# Side-chain edits in a minibinder against peptidyl-prolyl cis-trans isomerase C

The target was peptidyl-prolyl cis-trans isomerase C.

Target sequence: MAKALARHILVKTEAEAEQLKKRLDKGEDFAVLAKKHSICPSAKRGGDLGEVRPGQMVRVIDQVIFKKPVRVVHGPVKSQFGYHLVQVFFRE

Starting binder sequence: MSEEERRRIRRRYERALRKMEERAAIVEALIRELESRELSEEEKEDYKHLMILKERLEALEAMREKPTEESVEGLNYLVFQATNHLRDILQ

Modelled complex:
Amino acid sequence: MAKALARHILVKTEAEAEQLKKRLDKGEDFAVLAKKHSICPSAKRGGDLGEVRPGQMVRVIDQVIFKKPVRVVHGPVKSQFGYHLVQVFFRE
Amino acid sequence: MSEEERRRIRRRYERALRKMEERAAIVEALIRELESRELSEEEKEDYKHLMILKERLEALEAMREKPTEESVEGLNYLVFQATNHLRDILQ
């Protein structure tokens, strides 16, 4: 059974997500930016999603979590809830 | 899309909606309780996210008559987020 440890930041607009992505690429702390800017409840935990299994997220995020290279911040990725920046620490 | 696919989507939507409705009752109770008093900064943040969850559920419930794969995915996402958020608040 597949599982992953991941975190994300969800914001309303693509412009916000792109600005945050640039800040992350420059070395700013993901958890700090998530706490300040994310509109997802995981913001309280620095964007930590904990353990994620296939099908628990919207498809576009699920594909990032289970298909894209680990440790790299991916995004912006659009969903029905806004724009996501996603990082996978580990998956099996 | 085939009729069989539509029936599968509706069944999955109804299952996900039932799970979310269980959490929604708790979300609503917490919203009412938090609205009745002064809030710490942490509680203000908790309240903000509870209101967002409520708003997203209402939008997805509007799709009840014609469920889509996207609405099922949205409900599953909300169930996941609500479960974790409620655990964080109520623990």
């Amino acid at each position: 059974m597949a599982k992953a440890l991941a975190r994300h930041i969800l914001v309303k607009t693509e412009a916000e997500a792109e600005q945050l992505k640039k800040r992350l690429d420059k070395g700013e702390d993901f958890a700090v930016l998530a706490k300040k800017h994310s509109i997802c409840p995981s913001a309280k935990r620095g964007g930590d999603l904990g353990e994620v299994r296939p099908g628990q997220m919207v498809r576009v995020i699920d594909q990032v979590i289970f298909k894209k290279p680990v440790r790299v911040v991916h995004g912006p990725v659009k969903s029905q809830f806004g724009y996501h920046l996603v990082q996978v620490f580990f998956r099996e | 899309m085939s009729e069989e696919e539509r029936r599968r989507i509706r069944r999955r939507y109804e299952r996900a909606l039932r799970k979310m409705e269980e959490r929604a009752a708790i979300v609503e109770a917490l919203i009412r309780e938090l609205e009745s008093r002064e809030l710490s900064e942490e509680e203000k943040e908790d309240y903000k996210h509870l209101m967002i969850l409520k708003e997203r559920l209402e939008a997805l419930e509007a799709m009840r008559e014609k469920p889509t794969e996207e609405s099922v995915e949205g409900l599953n996402y909300l169930v996941f987020q609500a479960t974790n958020h409620l655990r964080d608040i109520l623990q």

All structures and binding outcomes here were computed, and none was measured.

## Step 1: Tyr77→Phe

Against the starting design, Tyr77→Phe computed as flat for binding. Binder Tyr77, on helix 3, lay against the target's His8, Met57, Val58 and Phe81. Phenylalanine lost His8 but kept the hydrophobic partners, suggesting that the ring mattered more than the hydroxyl. The starting design remained the parent.

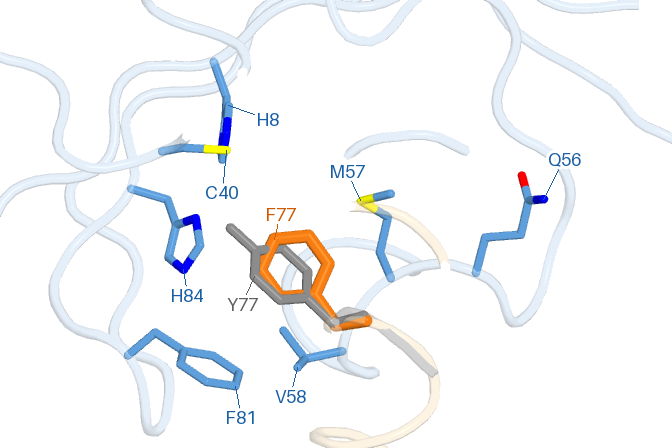
Binder Tyr77→Phe, with the old side chain gray, the new one orange, and target residues including His8, Met57, Val58 and Phe81 blue. Only one of the repeated predictions is pictured each time, with dashes for its possible hydrogen bonds; the text follows the consensus of the predictions, so the two can differ.

## Step 2: Leu57→Tyr and His85→Phe

The prediction placed Leu57→Tyr with His85→Phe above the parent. Binder position 57, on helix 2, made no consistent target contact with either side chain. On helix 3, His85 had touched target Pro41, and phenylalanine reached both Pro41 and Lys44. Binder Ile52 also picked up target Ile39 and binder Ile89 met Lys44, while binder Glu42 and His49 lost their packing with target Lys44 and Cys40, respectively.

A nonpolar ring plausibly suited the proline and the hydrocarbon stem of the lysine, although this step could not divide the credit. Both edits were carried forward.

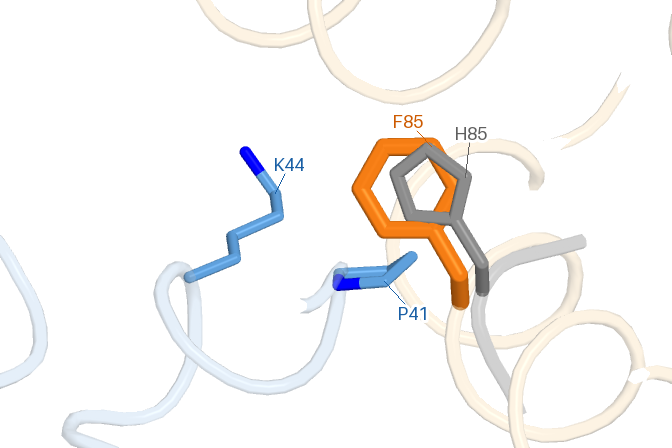
His85→Phe beside target Pro41 and Lys44.

## Step 3: Glu45→Arg and Asn84→Arg

Together, Glu45→Arg and Asn84→Arg produced much weaker predicted binding. Binder Glu45, on helix 2, had no regular partner, and Asn84, on helix 3, only grazed target Arg45 and Leu49. The variant could not be placed reliably, so its contacts were unknown. Added positive charge near target Lys44 and Arg45 may have been repulsive, but neither edit was tested alone. Both were dropped.

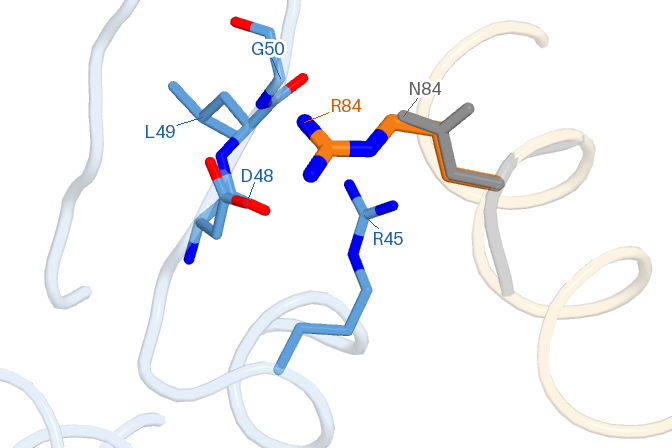
Asn84→Arg overlaid on the parent's pose, near target Arg45, Asp48, Leu49 and Gly50.

## Step 4: Phe80→Tyr

Phe80→Tyr was modelled as strongly unfavorable. In the parent, this helix 3 ring rested against target Leu49, Gln56 and Met57, whereas the variant had no dependable binding geometry. Tyrosine adds only a hydroxyl, so the site may have lacked the room or a hydrogen-bond partner for it. The binder kept Phe80.

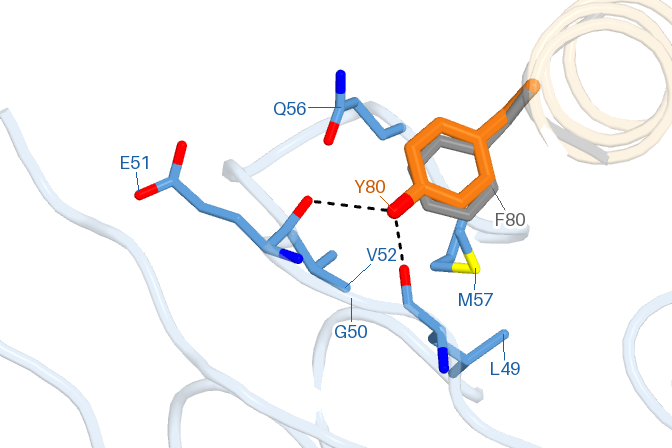
Phe80→Tyr among target residues including Leu49, Gln56 and Met57.

## Step 5: Asn76→Tyr

For Asn76→Tyr, the computed verdict was a severely impaired binder. Asn76, on binder helix 3, had only brushed the target loop at Gly55 and Gln56, and no trustworthy complex emerged with tyrosine. A large ring might have crowded that loop, since light contact need not mean spare room. The edit was discarded.

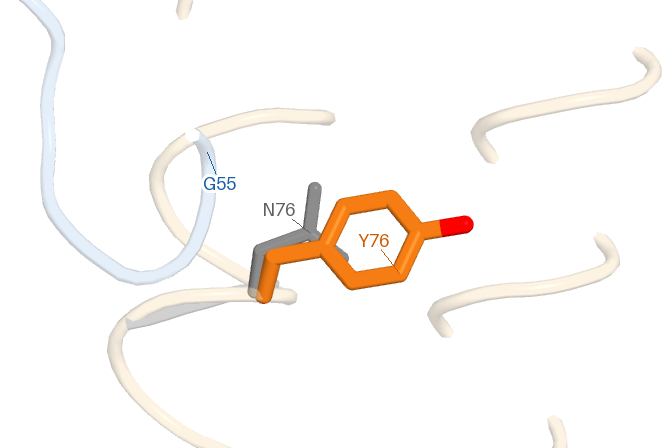
Asn76→Tyr overlaid on the parent's pose, next to target Gly55.

## Step 6: Asp88→Leu

Modelling Asp88→Leu suggested far poorer binding. Binder Asp88, near the end of helix 3, had lain against target Arg45 and formed a salt bridge with it. Leucine cannot pair with a charge, which may have mattered in this parent, but the variant's placement was too uncertain to establish a cause. Asp88 stayed.

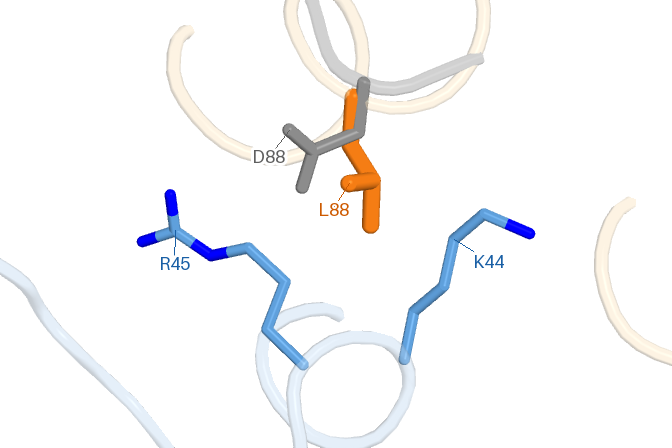
Asp88→Leu overlaid on the parent's pose, by target Lys44 and Arg45.

## Step 7: Tyr77→Phe

Against the parent carrying Tyr57 and Phe85, Tyr77→Phe computed as positive for binding. The tyrosine had contacted target His8, Met57, Val58, Phe81 and His84, and phenylalanine kept all but the histidines. Elsewhere, binder Arg56 gained a hydrogen bond to the backbone of target Ile39, while binder Ile52 and Leu78 lost contact with target Ile39 and Phe81, respectively.

Removing the hydroxyl may have let the helices settle differently. The same edit had been neutral in step 1, so its value apparently depended on the surrounding sequence. Phe77 was carried forward.

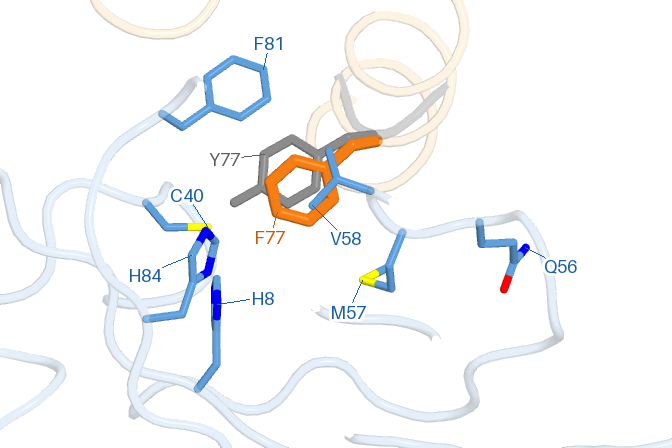
Tyr77→Phe with target residues including His8, Met57, Val58, Phe81 and His84.

## Step 8: Phe85→Leu

The prediction put Phe85→Leu below the parent. Leucine still touched target Pro41 but no longer reached Lys44. Binder Ile89 also lost Lys44, and binder Arg56 lost its backbone hydrogen bond. New packing from binder Glu42, Leu78 and Gln81 to target Lys44, Phe81 and Pro41, respectively, did not compensate.

Histidine had also missed Lys44, so position 85 seemed to benefit from a side chain both broad and nonpolar. Phe85 was retained.

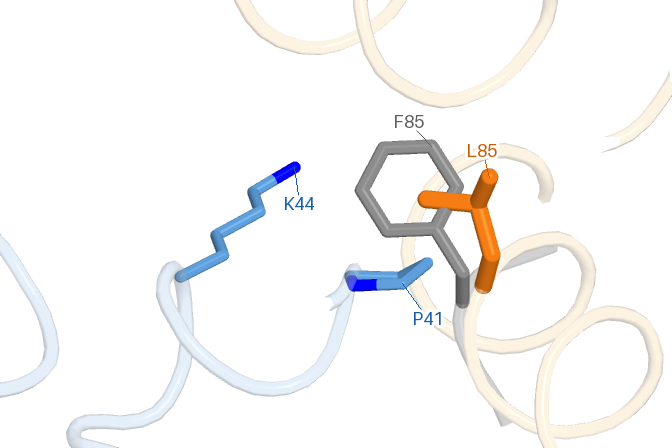
Phe85→Leu beside target Pro41 and Lys44.

## Step 9: Leu60→Phe

What Leu60→Phe produced was much weaker predicted binding. Binder Leu60, on helix 2, had only skimmed target Gln80 and Phe81. Phenylalanine made fuller contact with Phe81, while the hydrogen bond from binder Arg56 to target Ile39 disappeared. These modest changes did not explain so large a drop. The parent kept Leu60.

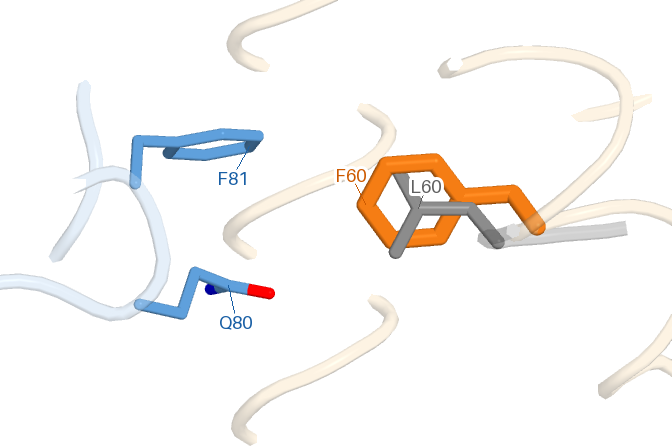
Leu60→Phe near target Gln80 and Phe81.

## Step 10: Asp46→His

Asp46→His came out as highly unfavorable in the model. Binder Asp46, on helix 2, had formed a salt bridge with target Lys44, and the variant found no convincing position on the target. A mostly neutral histidine would be a poor substitute for a carboxylate facing lysine, which was a plausible cause. The edit was not kept.

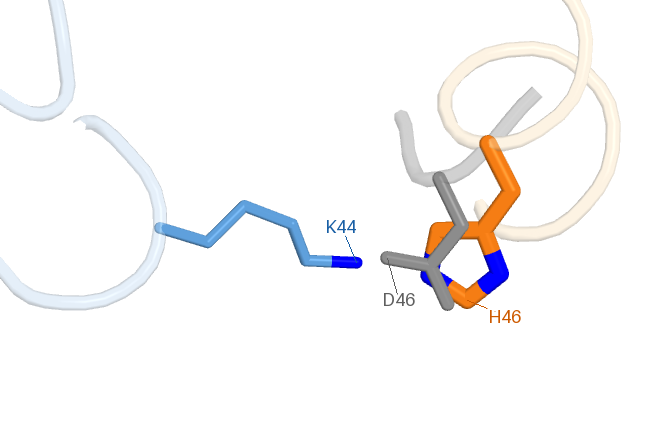
Asp46→His with target Lys44.

## Step 11: Gly74→Pro

The predicted verdict on Gly74→Pro was a greatly impaired binder. Gly74, within binder helix 3, had made only glancing contact with target Val58, Gln80 and Phe81. The variant's contacts could not be read reliably. Proline removes a backbone hydrogen-bond donor and adds bulk, so it could have bent the helix or obstructed its approach. Gly74 stayed.

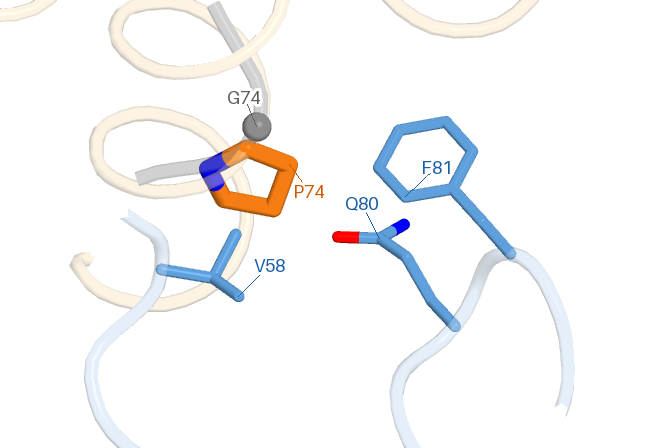
Gly74→Pro near target Val58, Gln80 and Phe81.

## Step 12: Glu73→Lys

Modelling Glu73→Lys pointed to far poorer binding. Binder Glu73, on helix 3, had rested against target Val58 and Arg59 and hydrogen-bonded to the Arg59 backbone. With lysine, the complex was poorly defined. Placing a positive charge beside that arginine was a likely problem, and the edit was dropped.

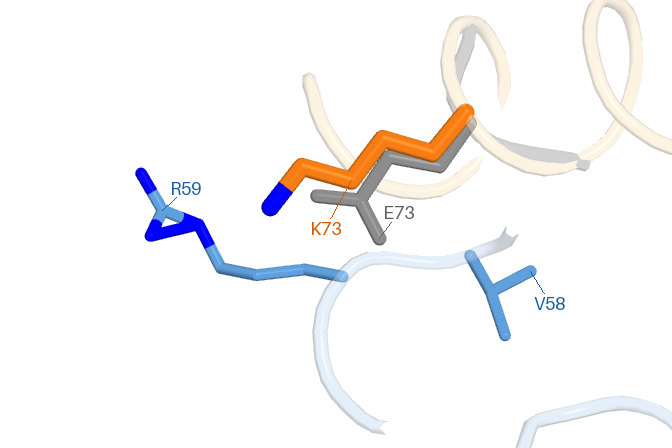
Glu73→Lys overlaid on the parent's pose, beside target Val58 and Arg59.

## Step 13: Glu73→Trp and Phe80→Glu

Compared with the parent, Glu73→Trp plus Phe80→Glu computed as strongly negative for binding. The pair altered the binder's contact points with target Val58 and Arg59 and with target Leu49, Gln56 and Met57, and no reliable arrangement resulted. Burying a carboxylate against leucine and methionine would probably be costly, though this step did not separate the edits. Neither was kept.

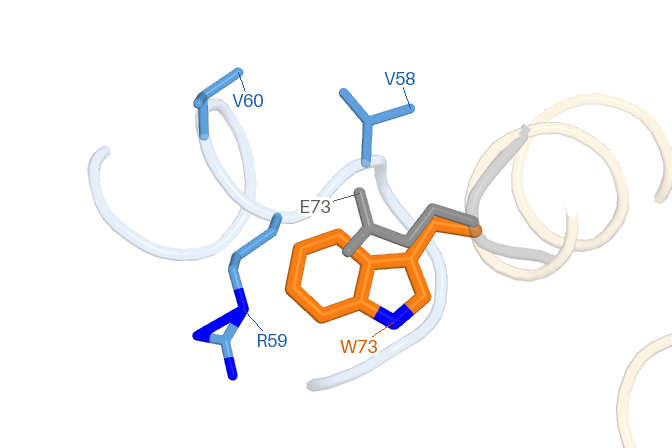
Glu73→Trp overlaid on the parent's pose, with target Val58, Arg59 and Val60.

## Step 14: Glu70→Ser and Ile89→Leu

The prediction placed Glu70→Ser with Ile89→Leu far below the parent. These positions sat at opposite ends of binder helix 3. Glu70 had met target Gln80 through packing and a backbone hydrogen bond, while Ile89 had touched target Lys44. Shortening one side chain and reshaping the other may have loosened either end, but the variant's uncertain placement left the cause open. The parent was unchanged.

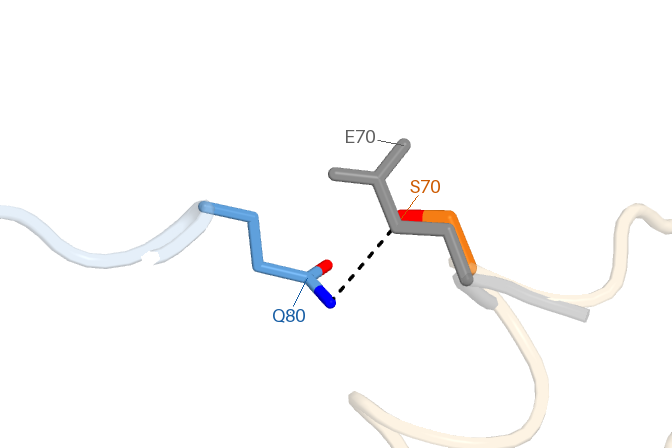
Glu70→Ser beside target Gln80.

## Step 15: Arg56→Trp

Arg56→Trp produced much tighter predicted binding. On binder helix 2, arginine had touched target Phe81 and hydrogen-bonded to the Ile39 backbone. Tryptophan gave up that bond, kept Phe81, and added target Leu10, Cys40 and Pro41. Binder Leu60 also settled against Phe81.

The broad, rigid indole probably filled this largely nonpolar patch better than a flexible, charged chain could, outweighing the lost hydrogen bond. This variant became the parent.

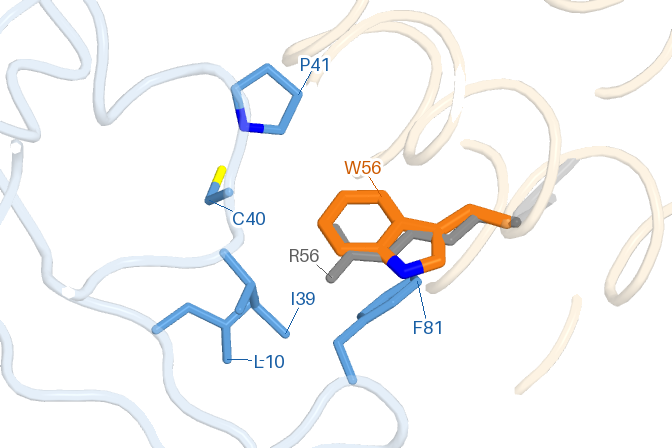
Arg56→Trp among target Leu10, Ile39, Cys40, Pro41 and Phe81.

## Step 16: Asp88→Val

Asp88→Val had essentially no effect on modelled binding. Valine lost the salt bridge to target Arg45 but still lay against that residue and also reached Lys44. The parent's hydrogen bond from binder Asn84 to the backbone of target Leu49 was lost too.

The salt bridge was therefore dispensable here, perhaps offset by nonpolar contact. The contrast with leucine in step 6 could have reflected side-chain shape or a more tolerant parent, now carrying Phe77 and Trp56. Asp88 was retained.

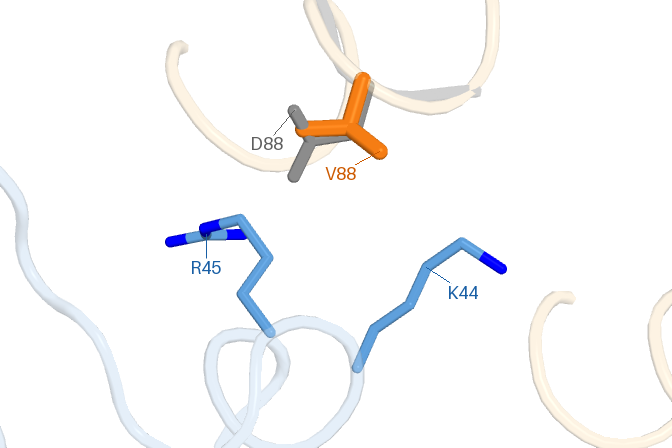
Asp88→Val beside target Lys44 and Arg45.

## Step 17: Glu73→Trp

For Glu73→Trp alone, the computed verdict was a roughly equivalent binder. Tryptophan kept target Val58 and Arg59 and added Gly55 and Asp62. It lost the hydrogen bond to the Arg59 backbone, and binder Asn84 lost its bond to target Leu49, so wider packing may simply have balanced the polar losses.

This tolerance cast suspicion on Phe80→Glu in step 13, although the parents differed. The binder kept Glu73.

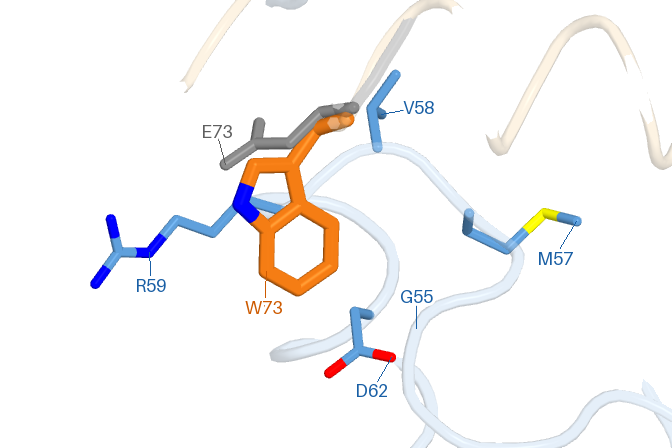
Glu73→Trp with target Gly55, Met57, Val58, Arg59 and Asp62.

## Step 18: Phe77→Leu

Modelling Phe77→Leu suggested poorer binding. In this parent, binder Phe77 contacted target His8, Met57, Phe81 and His84. Leucine kept Met57 and Phe81 and picked up Val58, but missed the histidines. Because step 7 had shed those same histidine contacts while improving, the loss of the ring's size and flat shape seemed the better explanation. Phe77 stayed.

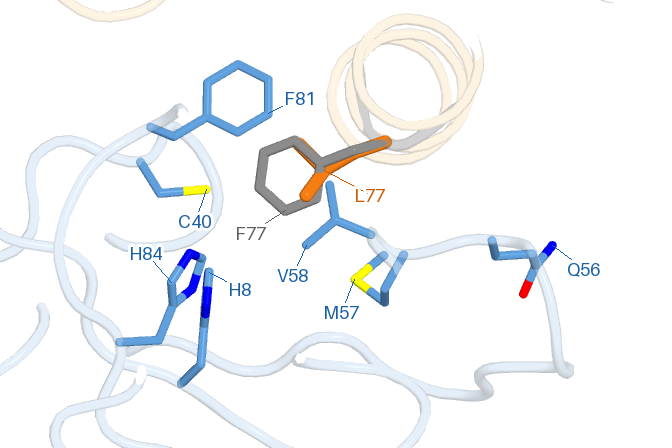
Phe77→Leu among target residues including His8, Met57, Val58, Phe81 and His84.

## The resulting design and what the target wants

The best design was the one from step 15, carrying Arg56→Trp, Leu57→Tyr, Tyr77→Phe and His85→Phe. Its predicted binding was far better than that of the start, and its interface was modelled with confidence.

Final binder sequence: MSEEERRRIRRRYERALRKMEERAAIVEALIRELESRELSEEEKEDYKHLMILKEWYEALEAMREKPTEESVEGLNFLVFQATNFLRDILQ

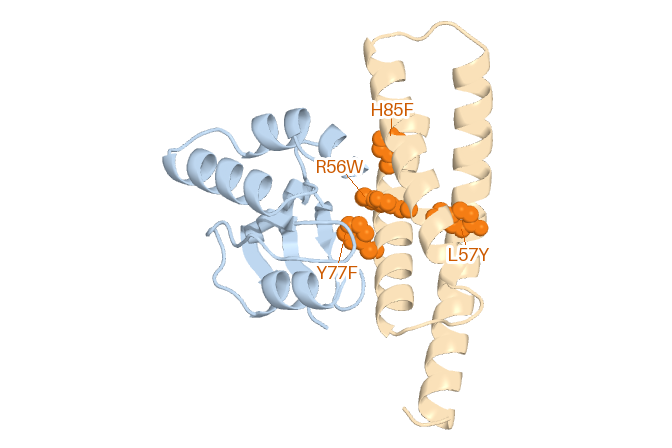
The whole final complex, with the target pale blue, the binder pale orange, and side chains that differ from the start as orange spheres.

The predictions favored an aromatic face spread across binder helices 2 and 3. Trp56 gave the largest gain, covering target Leu10, Cys40, Pro41 and Phe81. Phenylalanine was preferred at binder position 77 against target Met57 and Phe81, at position 80 against target Leu49, Gln56 and Met57, and at position 85 across target Pro41 and Lys44. Leucine fell short at 77 and 85, and tyrosine was very costly at 80. Binder Tyr57 came along without evidence of a contribution of its own.

Around that face, the predictions favored acidic or, in places, nonpolar side chains opposite the target's Lys44, Arg45 and Arg59. Binder Asp46 appeared worth preserving, whereas Asp88 could give way to valine and Glu73 to tryptophan in the best design, without gain. The changes to avoid, in the parents tested, were added positive charge near those basic residues, leucine at binder position 88, proline at 74, large rings at the lightly contacting positions 60 and 76, and the combination of Ser70 with Leu89.